# Nanobody mutations against a Williamsia Asp23/Gls24 family protein

The target is an Asp23/Gls24 family envelope stress response protein from Williamsia, possibly a single domain of it.

Target sequence: MSSDAEVADAVVAATTSVPGVTGLNSGRFGEVATYTAGRRIVGVRLQEFSGEVHIEVDLSRNVMDTADAVRAAAEKASGRTITVIVEDVTVADPPPGEIADHDAVVGTQDPPGLAAADGDR

Starting nanobody (VHH): DVQLVESGGGLVQAGGSLGLSCAASGTIANANSAGWYRQAPGKQREMVATSLRGGITLYADSAKGRFTISRDNAKNTVYLQMNSLKPEDTAVYYCNYKDLDEDGKVRNYWGQGTQVTVSS

Here is the predicted structure of the unmutated complex.
Amino acid sequence: MSSDAEVADAVVAATTSVPGVTGLNSGRFGEVATYTAGRRIVGVRLQEFSGEVHIEVDLSRNVMDTADAVRAAAEKASGRTITVIVEDVTVADPPPGEIADHDAVVGTQDPPGLAAADGDR
Amino acid sequence: DVQLVESGGGLVQAGGSLGLSCAASGTIANANSAGWYRQAPGKQREMVATSLRGGITLYADSAKGRFTISRDNAKNTVYLQMNSLKPEDTAVYYCNYKDLDEDGKVRNYWGQGTQVTVSS
């Protein structure tokens, strides 16, 4: 069996991999955490067969879909029944490197019709 | 001060295979996850596969059974083997490492992206 610290780390990694999650949240009073040797793991509270994950989410995606995906991922990672609490929402900026017409350009050109030199890539 | 170097993209016929790799510089060994995301024109960036700390892997439904993520922590490198490629897999593929700051906010490290084009 994995320790609570190992389980909490797995839950954090699974939760943050879900698109739309911008962070973990320690609750209104900082009370939601798991403590390990030398670390405080924000936003995860574990019980023997259950746990809570408190998250912040991006408004650009459906909040309920994000929460459902987090629950599924956290349950897979922990083997426990997970309750997801959405504590805050954000309006996220696009990730760096996101380009609306990327398939039309190999590399960094903006104008249509200018081919990059072959082998430049 | 983390830099990511992606390689392996290109043009392939449907049914073919490609392997992607992403080498990270710096001390990213404590990352919570390392993975691959893709973005087709006009669509939001989506997760393809993620290798979590602790050895768990997550796959999008569209990738499951065809793609395999693996990780070499000694080389700070994450790989994506893509088999049985379909035209709908055409996208820019981005490698991504994530960790958390002390306040619990996600920090993302993204590569430049590598184009994968699957012709019919």

Numbering runs sequentially along each chain rather than following an antibody scheme. The nanobody's CDR2 lies against two target helices, one bearing Ala13, Ala14 and Ser17, the other Lys76 and Ala77. CDR3 pairs with the target strand around Thr22 and Leu24, while the framework meets loops at the target's Pro19, Pro95 and Pro96.

All structures and binding outcomes here come from a model, and none has been measured. Each step mutates the baseline, meaning the best design so far, and is compared with it.

## Step 1: Ile56Leu

Ile56 in CDR2 rests against the target's Ala77. With leucine there, predicted affinity rises, and the variant becomes the baseline.

Leu56 keeps the Ala77 contact as the pose shifts. Leucine branches farther from the backbone than isoleucine and may fit the helix surface better, though it gains no new partner.

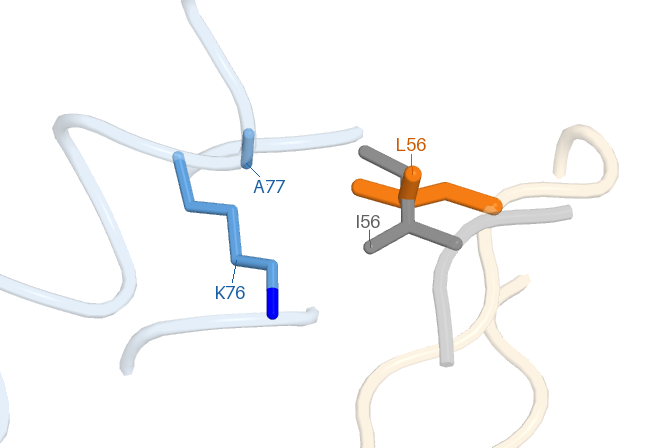
Ile56Leu beside target Lys76 and Ala77, with the old side chain gray, the new one orange and target residues blue. Dashes in these pictures mark polar contacts in a single prediction; some don't hold up in repeat predictions, and the text doesn't count them.

## Step 2: Ala29Tyr/Leu58Phe/Tyr59Val

Leu58 in CDR2 contacts the target's Ala14 and Lys76, whereas Ala29 in CDR1 and Tyr59 in CDR2 have no lasting partner. The triple mutant is more likely to bind, by the model, and is carried forward.

Phe58 keeps both contacts and adds target Ala73, while Tyr29 and Val59 stay off the target. The pose moves, bringing Leu56 against Lys76 and separating the binder's Tyr37 and Thr50 from target Ser17. The binder's Lys64 also moves away from the like-charged Lys76. A flat ring plausibly suits a patch of alanines and lysine's hydrocarbon stem, but its contribution is not isolated.

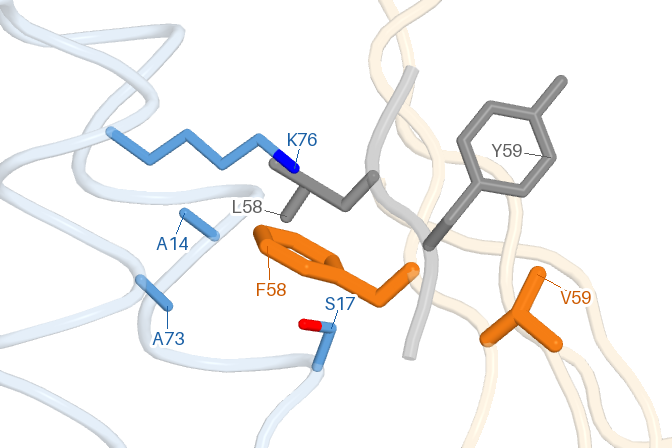
Leu58Phe and Tyr59Val with target Ala14, Ser17, Ala73 and Lys76.

## Step 3: Asn32Glu/Leu52Met/Phe58Leu

Asn32 in CDR1 touches target Ala13, Leu52 in CDR2 covers Ala13 and Ala14, and Phe58 spans Ala14, Ala73 and Lys76. The predicted effect is negative, so the baseline stands.

Met52 retains both alanines, and Glu32 only grazes Val12, Ala13 and Thr16. Leu58 is left with a faint contact to Ser17, and Leu56 loses Lys76. Removing the ring is a likely cause, although a new charge beside a largely nonpolar surface could also contribute.

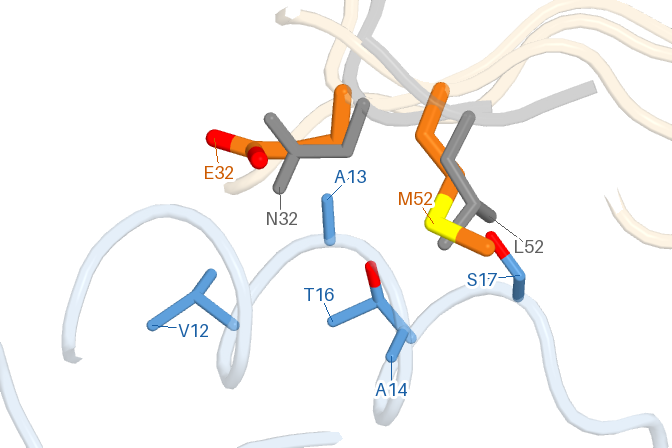
Leu52Met and Asn32Glu with target Val12, Ala13, Ala14, Thr16 and Ser17.

## Step 4: Asn32Gln/Lys105Arg/Asn108Gln

Asn32 sits against target Ala13. In CDR3, Lys105 forms a salt bridge with target Glu56, and Asn108 makes no regular contact. Together the mutations are expected to enhance affinity, and all three enter the baseline.

Gln32 brushes Asp9, Val12, Ala13 and Thr16. Arg105 gives up the salt bridge and skims Thr22 and Gly23, while Gln108 remains free. In the shifted pose, CDR3's Lys98 hydrogen-bonds to the backbone of target Thr16 and Ser17. Carbonyls near a helix end are good partners for a lysine, so the gain may be indirect, and no single mutation can be credited.

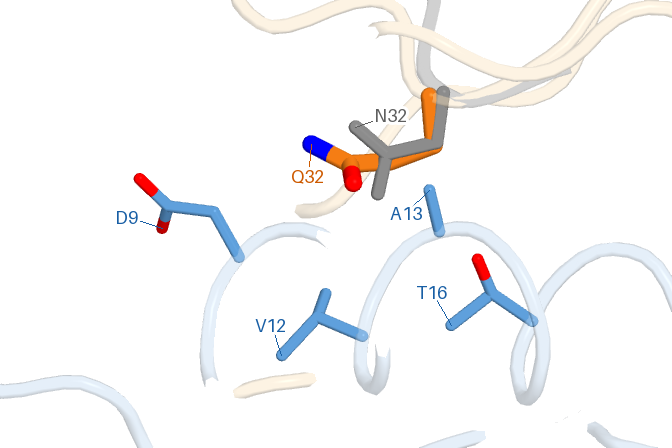
Asn32Gln with target Asp9, Val12, Ala13 and Thr16.

## Step 5: Arg53Lys/Asp101Leu/Asp103Ser

Arg53 in CDR2 just reaches target Ala13. In CDR3, Asp101 has no stable partner and Asp103 lightly touches Leu24 and Val42. Predicted affinity holds about level, and the mutations are not kept.

Lys53 and Ser103 remain marginal, and Leu101 finds no partner. A change of pose removes the binder's Arg45 and Trp110 contacts with target Pro96, along with the Lys98 bond to Thr16. Those contacts may be dispensable, or their loss may be offset elsewhere.

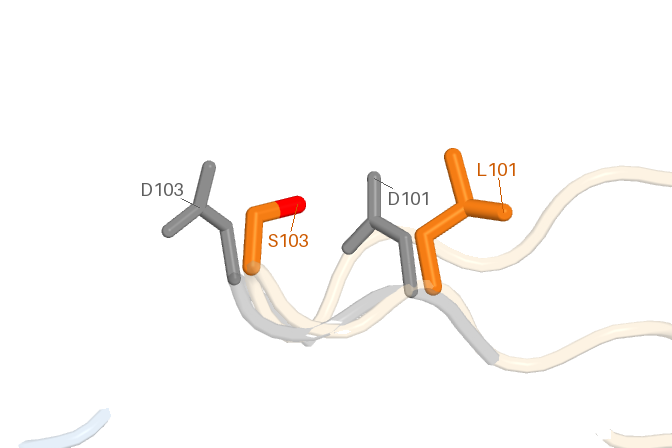
Asp103Ser and Asp101Leu, with no target residue near enough to draw.

## Step 6: Phe58Tyr/Leu100Ile/Gly104Lys

Phe58 lies across the two target helices. In CDR3, Leu100 now leans on target Leu24, and Gly104 shares a backbone hydrogen bond with that residue. Predicted affinity falls sharply, and the variant is discarded.

The model cannot place this binder reliably, so its contacts are unknown. Glycine may permit a backbone shape that lysine strains. The tyrosine hydroxyl or isoleucine's branching could also disturb the fit.

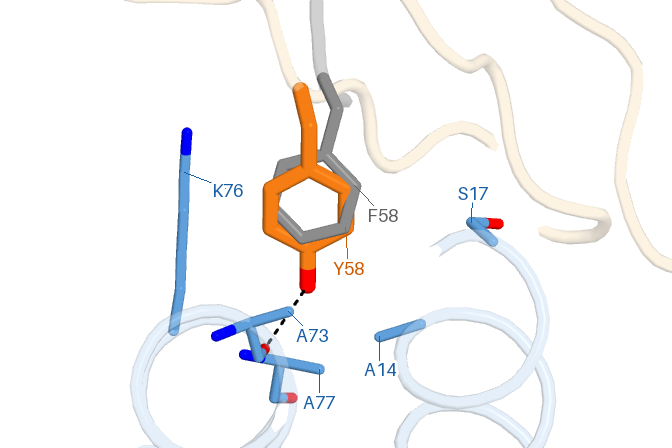
Phe58Tyr with target Ala14, Ser17, Ala73, Lys76 and Ala77.

## Step 7: Ala31Ile/Arg53Lys/Asp101Leu

Ala31 in CDR1 and Asp101 have no steady partners, and Arg53 grazes target Ala13. The predicted effect is neutral, leaving the baseline in place.

The pose shifts, but Ile31 and Leu101 stay clear of the target and Lys53 keeps the same faint contact. The added nonpolar side chains apparently have nothing to cover.

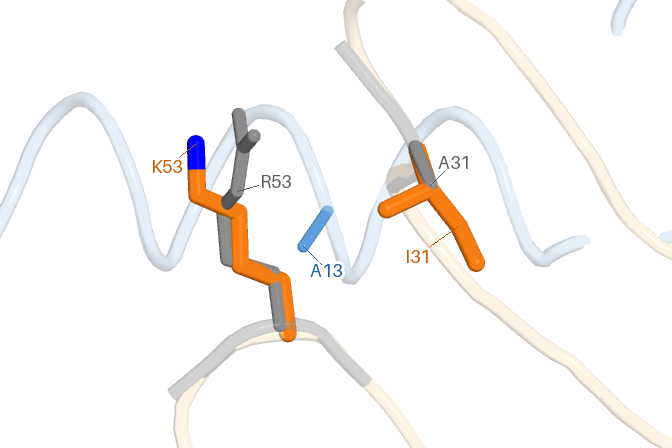
Arg53Lys and Ala31Ile with target Ala13.

## Step 8: Ala31Ile/Asp101Leu/Asp103Ser

Of these binder residues, only Asp103 reaches the target, brushing Leu24 and Val42. By the model, the variant is about as likely to bind as the baseline, which is retained.

Ser103 keeps both light contacts, and the other two positions gain none. Leu56 slips off target Lys76 as the pose moves, suggesting that this contact is not essential.

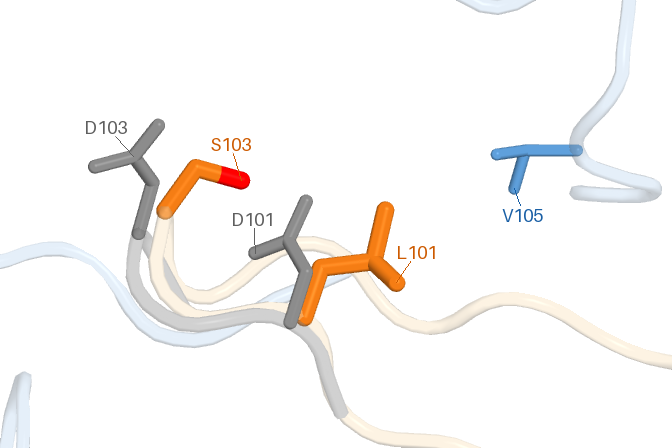
Asp103Ser and Asp101Leu with target Val105, the old binder overlaid on the new pose.

## Step 9: Val59Tyr/Asp101Leu/Asp103Ser

This step restores the original tyrosine at 59. Val59 and Asp101 lack regular partners, while Asp103 skims target Leu24 and Val42. Little change in affinity is expected, and the variant is set aside.

Tyr59 and Leu101 make no steady contact, and Ser103 grazes only Leu24. With the pose shifted, Lys98 loses its bond to Thr16 and lies against Ser17. The tolerated reversion hints that Val59 contributed little in step 2.

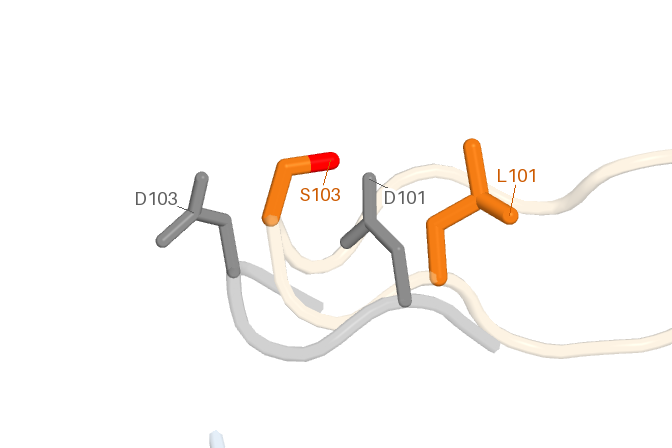
Asp103Ser and Asp101Leu, with the target too distant to be drawn.

## Step 10: Asp101Leu

Asp101, which has no lasting target contact, is mutated alone. Predicted affinity is essentially unchanged, so aspartate stays.

Leu101 is equally unengaged, which probably explains why trading a charge for a nonpolar group matters so little.

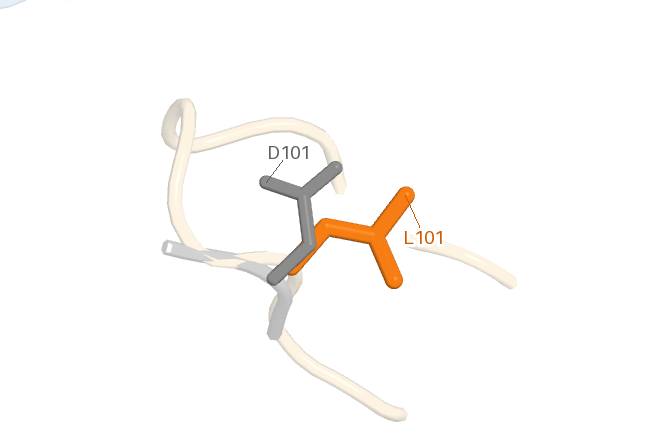
Asp101Leu, with no target residue in drawing range.

## Step 11: Arg53Gln/Phe58Met/Lys98Tyr

Arg53 brushes target Ala13, Phe58 covers Ala14, Ala73 and Lys76, and Lys98 bonds to the backbone of Thr16 and Ser17. The variant is far less likely to bind, by the model, and is dropped.

No dependable binding geometry emerges. Methionine lacks the ring's broad face, and tyrosine cannot offer lysine's charged, flexible tip to the carbonyls. Either could be responsible, and Gln53 is not ruled out.

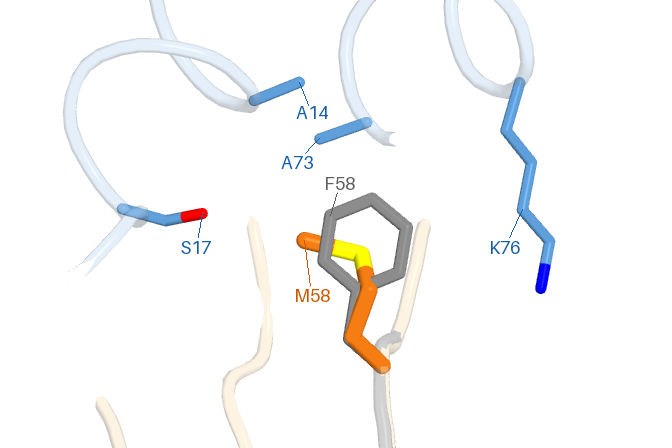
Phe58Met with target Ala14, Ser17, Ala73 and Lys76, the variant overlaid on the earlier design's pose.

## Step 12: Arg53Lys

Arg53 makes only a glancing contact with target Ala13. Substituting lysine has no appreciable predicted effect, and arginine is retained.

Lys53 preserves both the charge and the light touch, so this peripheral position seems to accept either residue.

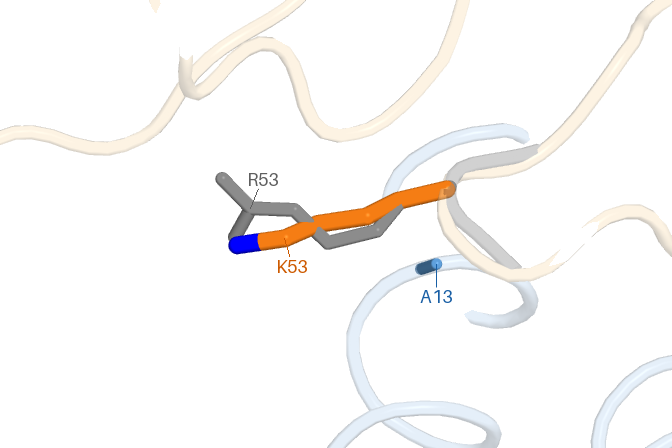
Arg53Lys beside target Ala13.

## Step 13: Ser33Tyr/Phe58Lys/Val106Gly

Ser33 in CDR1 grazes target Ser17, and Phe58 bridges the helices. Val106 in CDR3 contacts Thr16 and Thr22 and pairs its backbone with Thr22. These mutations are expected to reduce affinity greatly and are not adopted.

The variant's placement is too uncertain to assign contacts. Lys58 would bring a positive charge near target Lys76, Gly106 would lose valine's packing and strand preference, and Tyr33 might crowd Ser17. These possibilities cannot be separated.

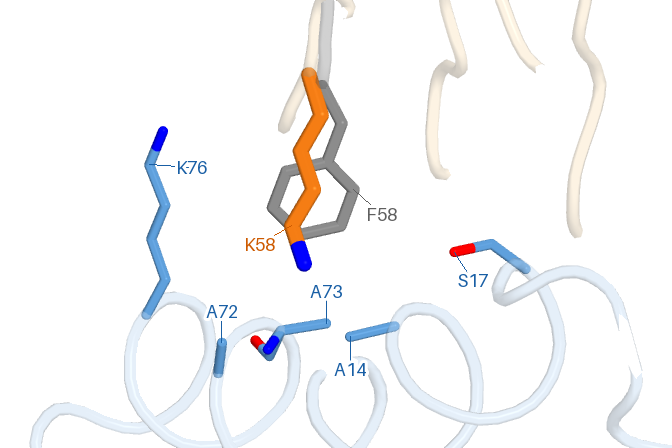
Phe58Lys with target Ala14, Ser17, Ala72, Ala73 and Lys76, the variant superposed on the earlier design's pose.

## Step 14: Ala31Ile

Ala31 has no regular target partner. With isoleucine in its place, predicted affinity stays about the same, as does the baseline.

Ile31 also makes no steady contact, consistent with a position outside the interface.

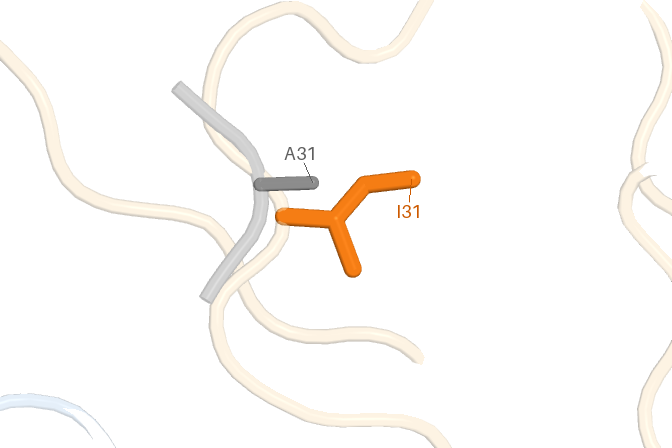
Ala31Ile, with no target residue close enough to show.

## Step 15: Leu100Trp/Gly104Ile/Val106Asn

Leu100 and Gly104 engage target Leu24, while Val106 holds Thr16 and Thr22. The predicted effect is strongly negative, and the baseline is kept.

The model finds no trustworthy pose. Tryptophan may be too bulky, isoleucine may restrict the loop, and asparagine is more polar and less suited to a strand than valine. Any of these could disrupt CDR3's backbone pairing.

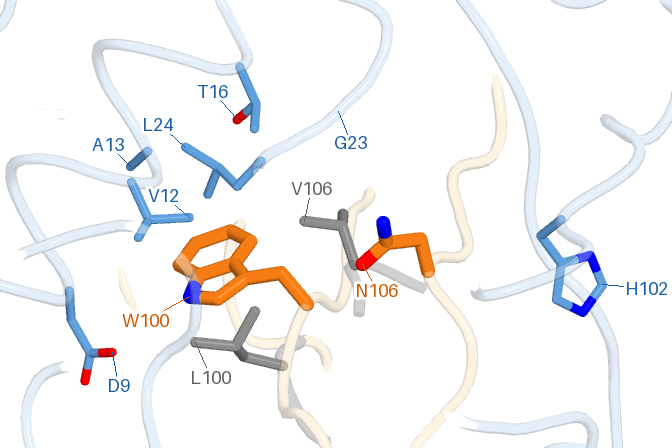
Val106Asn and Leu100Trp with target Asp9, Val12, Ala13, Thr16, Gly23, Leu24 and His102.

## The final design

The best design is the step 4 baseline, Ala29Tyr/Asn32Gln/Ile56Leu/Leu58Phe/Tyr59Val/Lys105Arg/Asn108Gln. Its predicted affinity is far above that of the start, and the model is confident in its interface.

Final sequence: DVQLVESGGGLVQAGGSLGLSCAASGTIYNAQSAGWYRQAPGKQREMVATSLRGGLTFVADSAKGRFTISRDNAKNTVYLQMNSLKPEDTAVYYCNYKDLDEDGRVRQYWGQGTQVTVSS

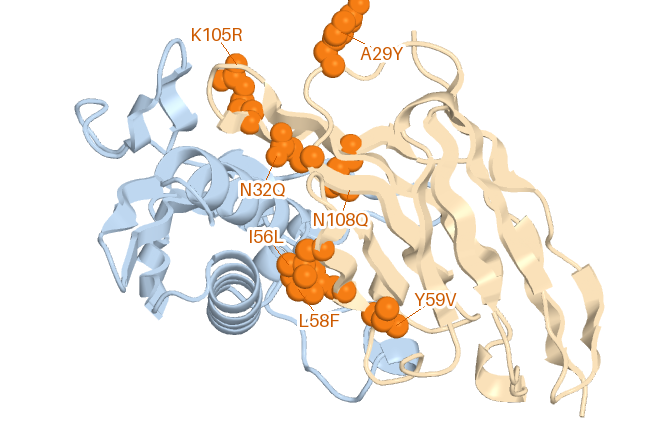
The final complex, with the target pale blue, the binder pale orange and side chains that differ from the start as orange spheres.

## What this target wants from a binder

The predictions favor nonpolar CDR2 side chains over the target's helices: Leu52 on Ala13 and Ala14, Leu56 on Lys76 and Ala77, and Phe58 across Ala14, Ala73 and Lys76. Only Leu56 shows its predicted benefit as a single mutation. Every variant replacing Phe58 fares worse, though always with other mutations present.

In CDR3, they favor keeping Lys98 near the backbone of target Thr16 and Ser17, medium-sized nonpolar Leu100 and Val106, and Gly104, preserving the backbone pairing with Thr22 and Leu24. Variants that alter these positions all lose heavily in the model, again in combinations, so bulk at 100, a side chain at 104 and loss of valine at 106 are best avoided. The unmutated framework residues Tyr37, Met47, Arg45 and Trp110 complete the interface at target Pro19, Pro95, Pro96 and Glu98.

The mutations tried at binder positions 31, 59, 101 and 103, and lysine at 53, make little predicted difference. Adding hydrophobic side chains where they cannot reach the target brings no predicted gain.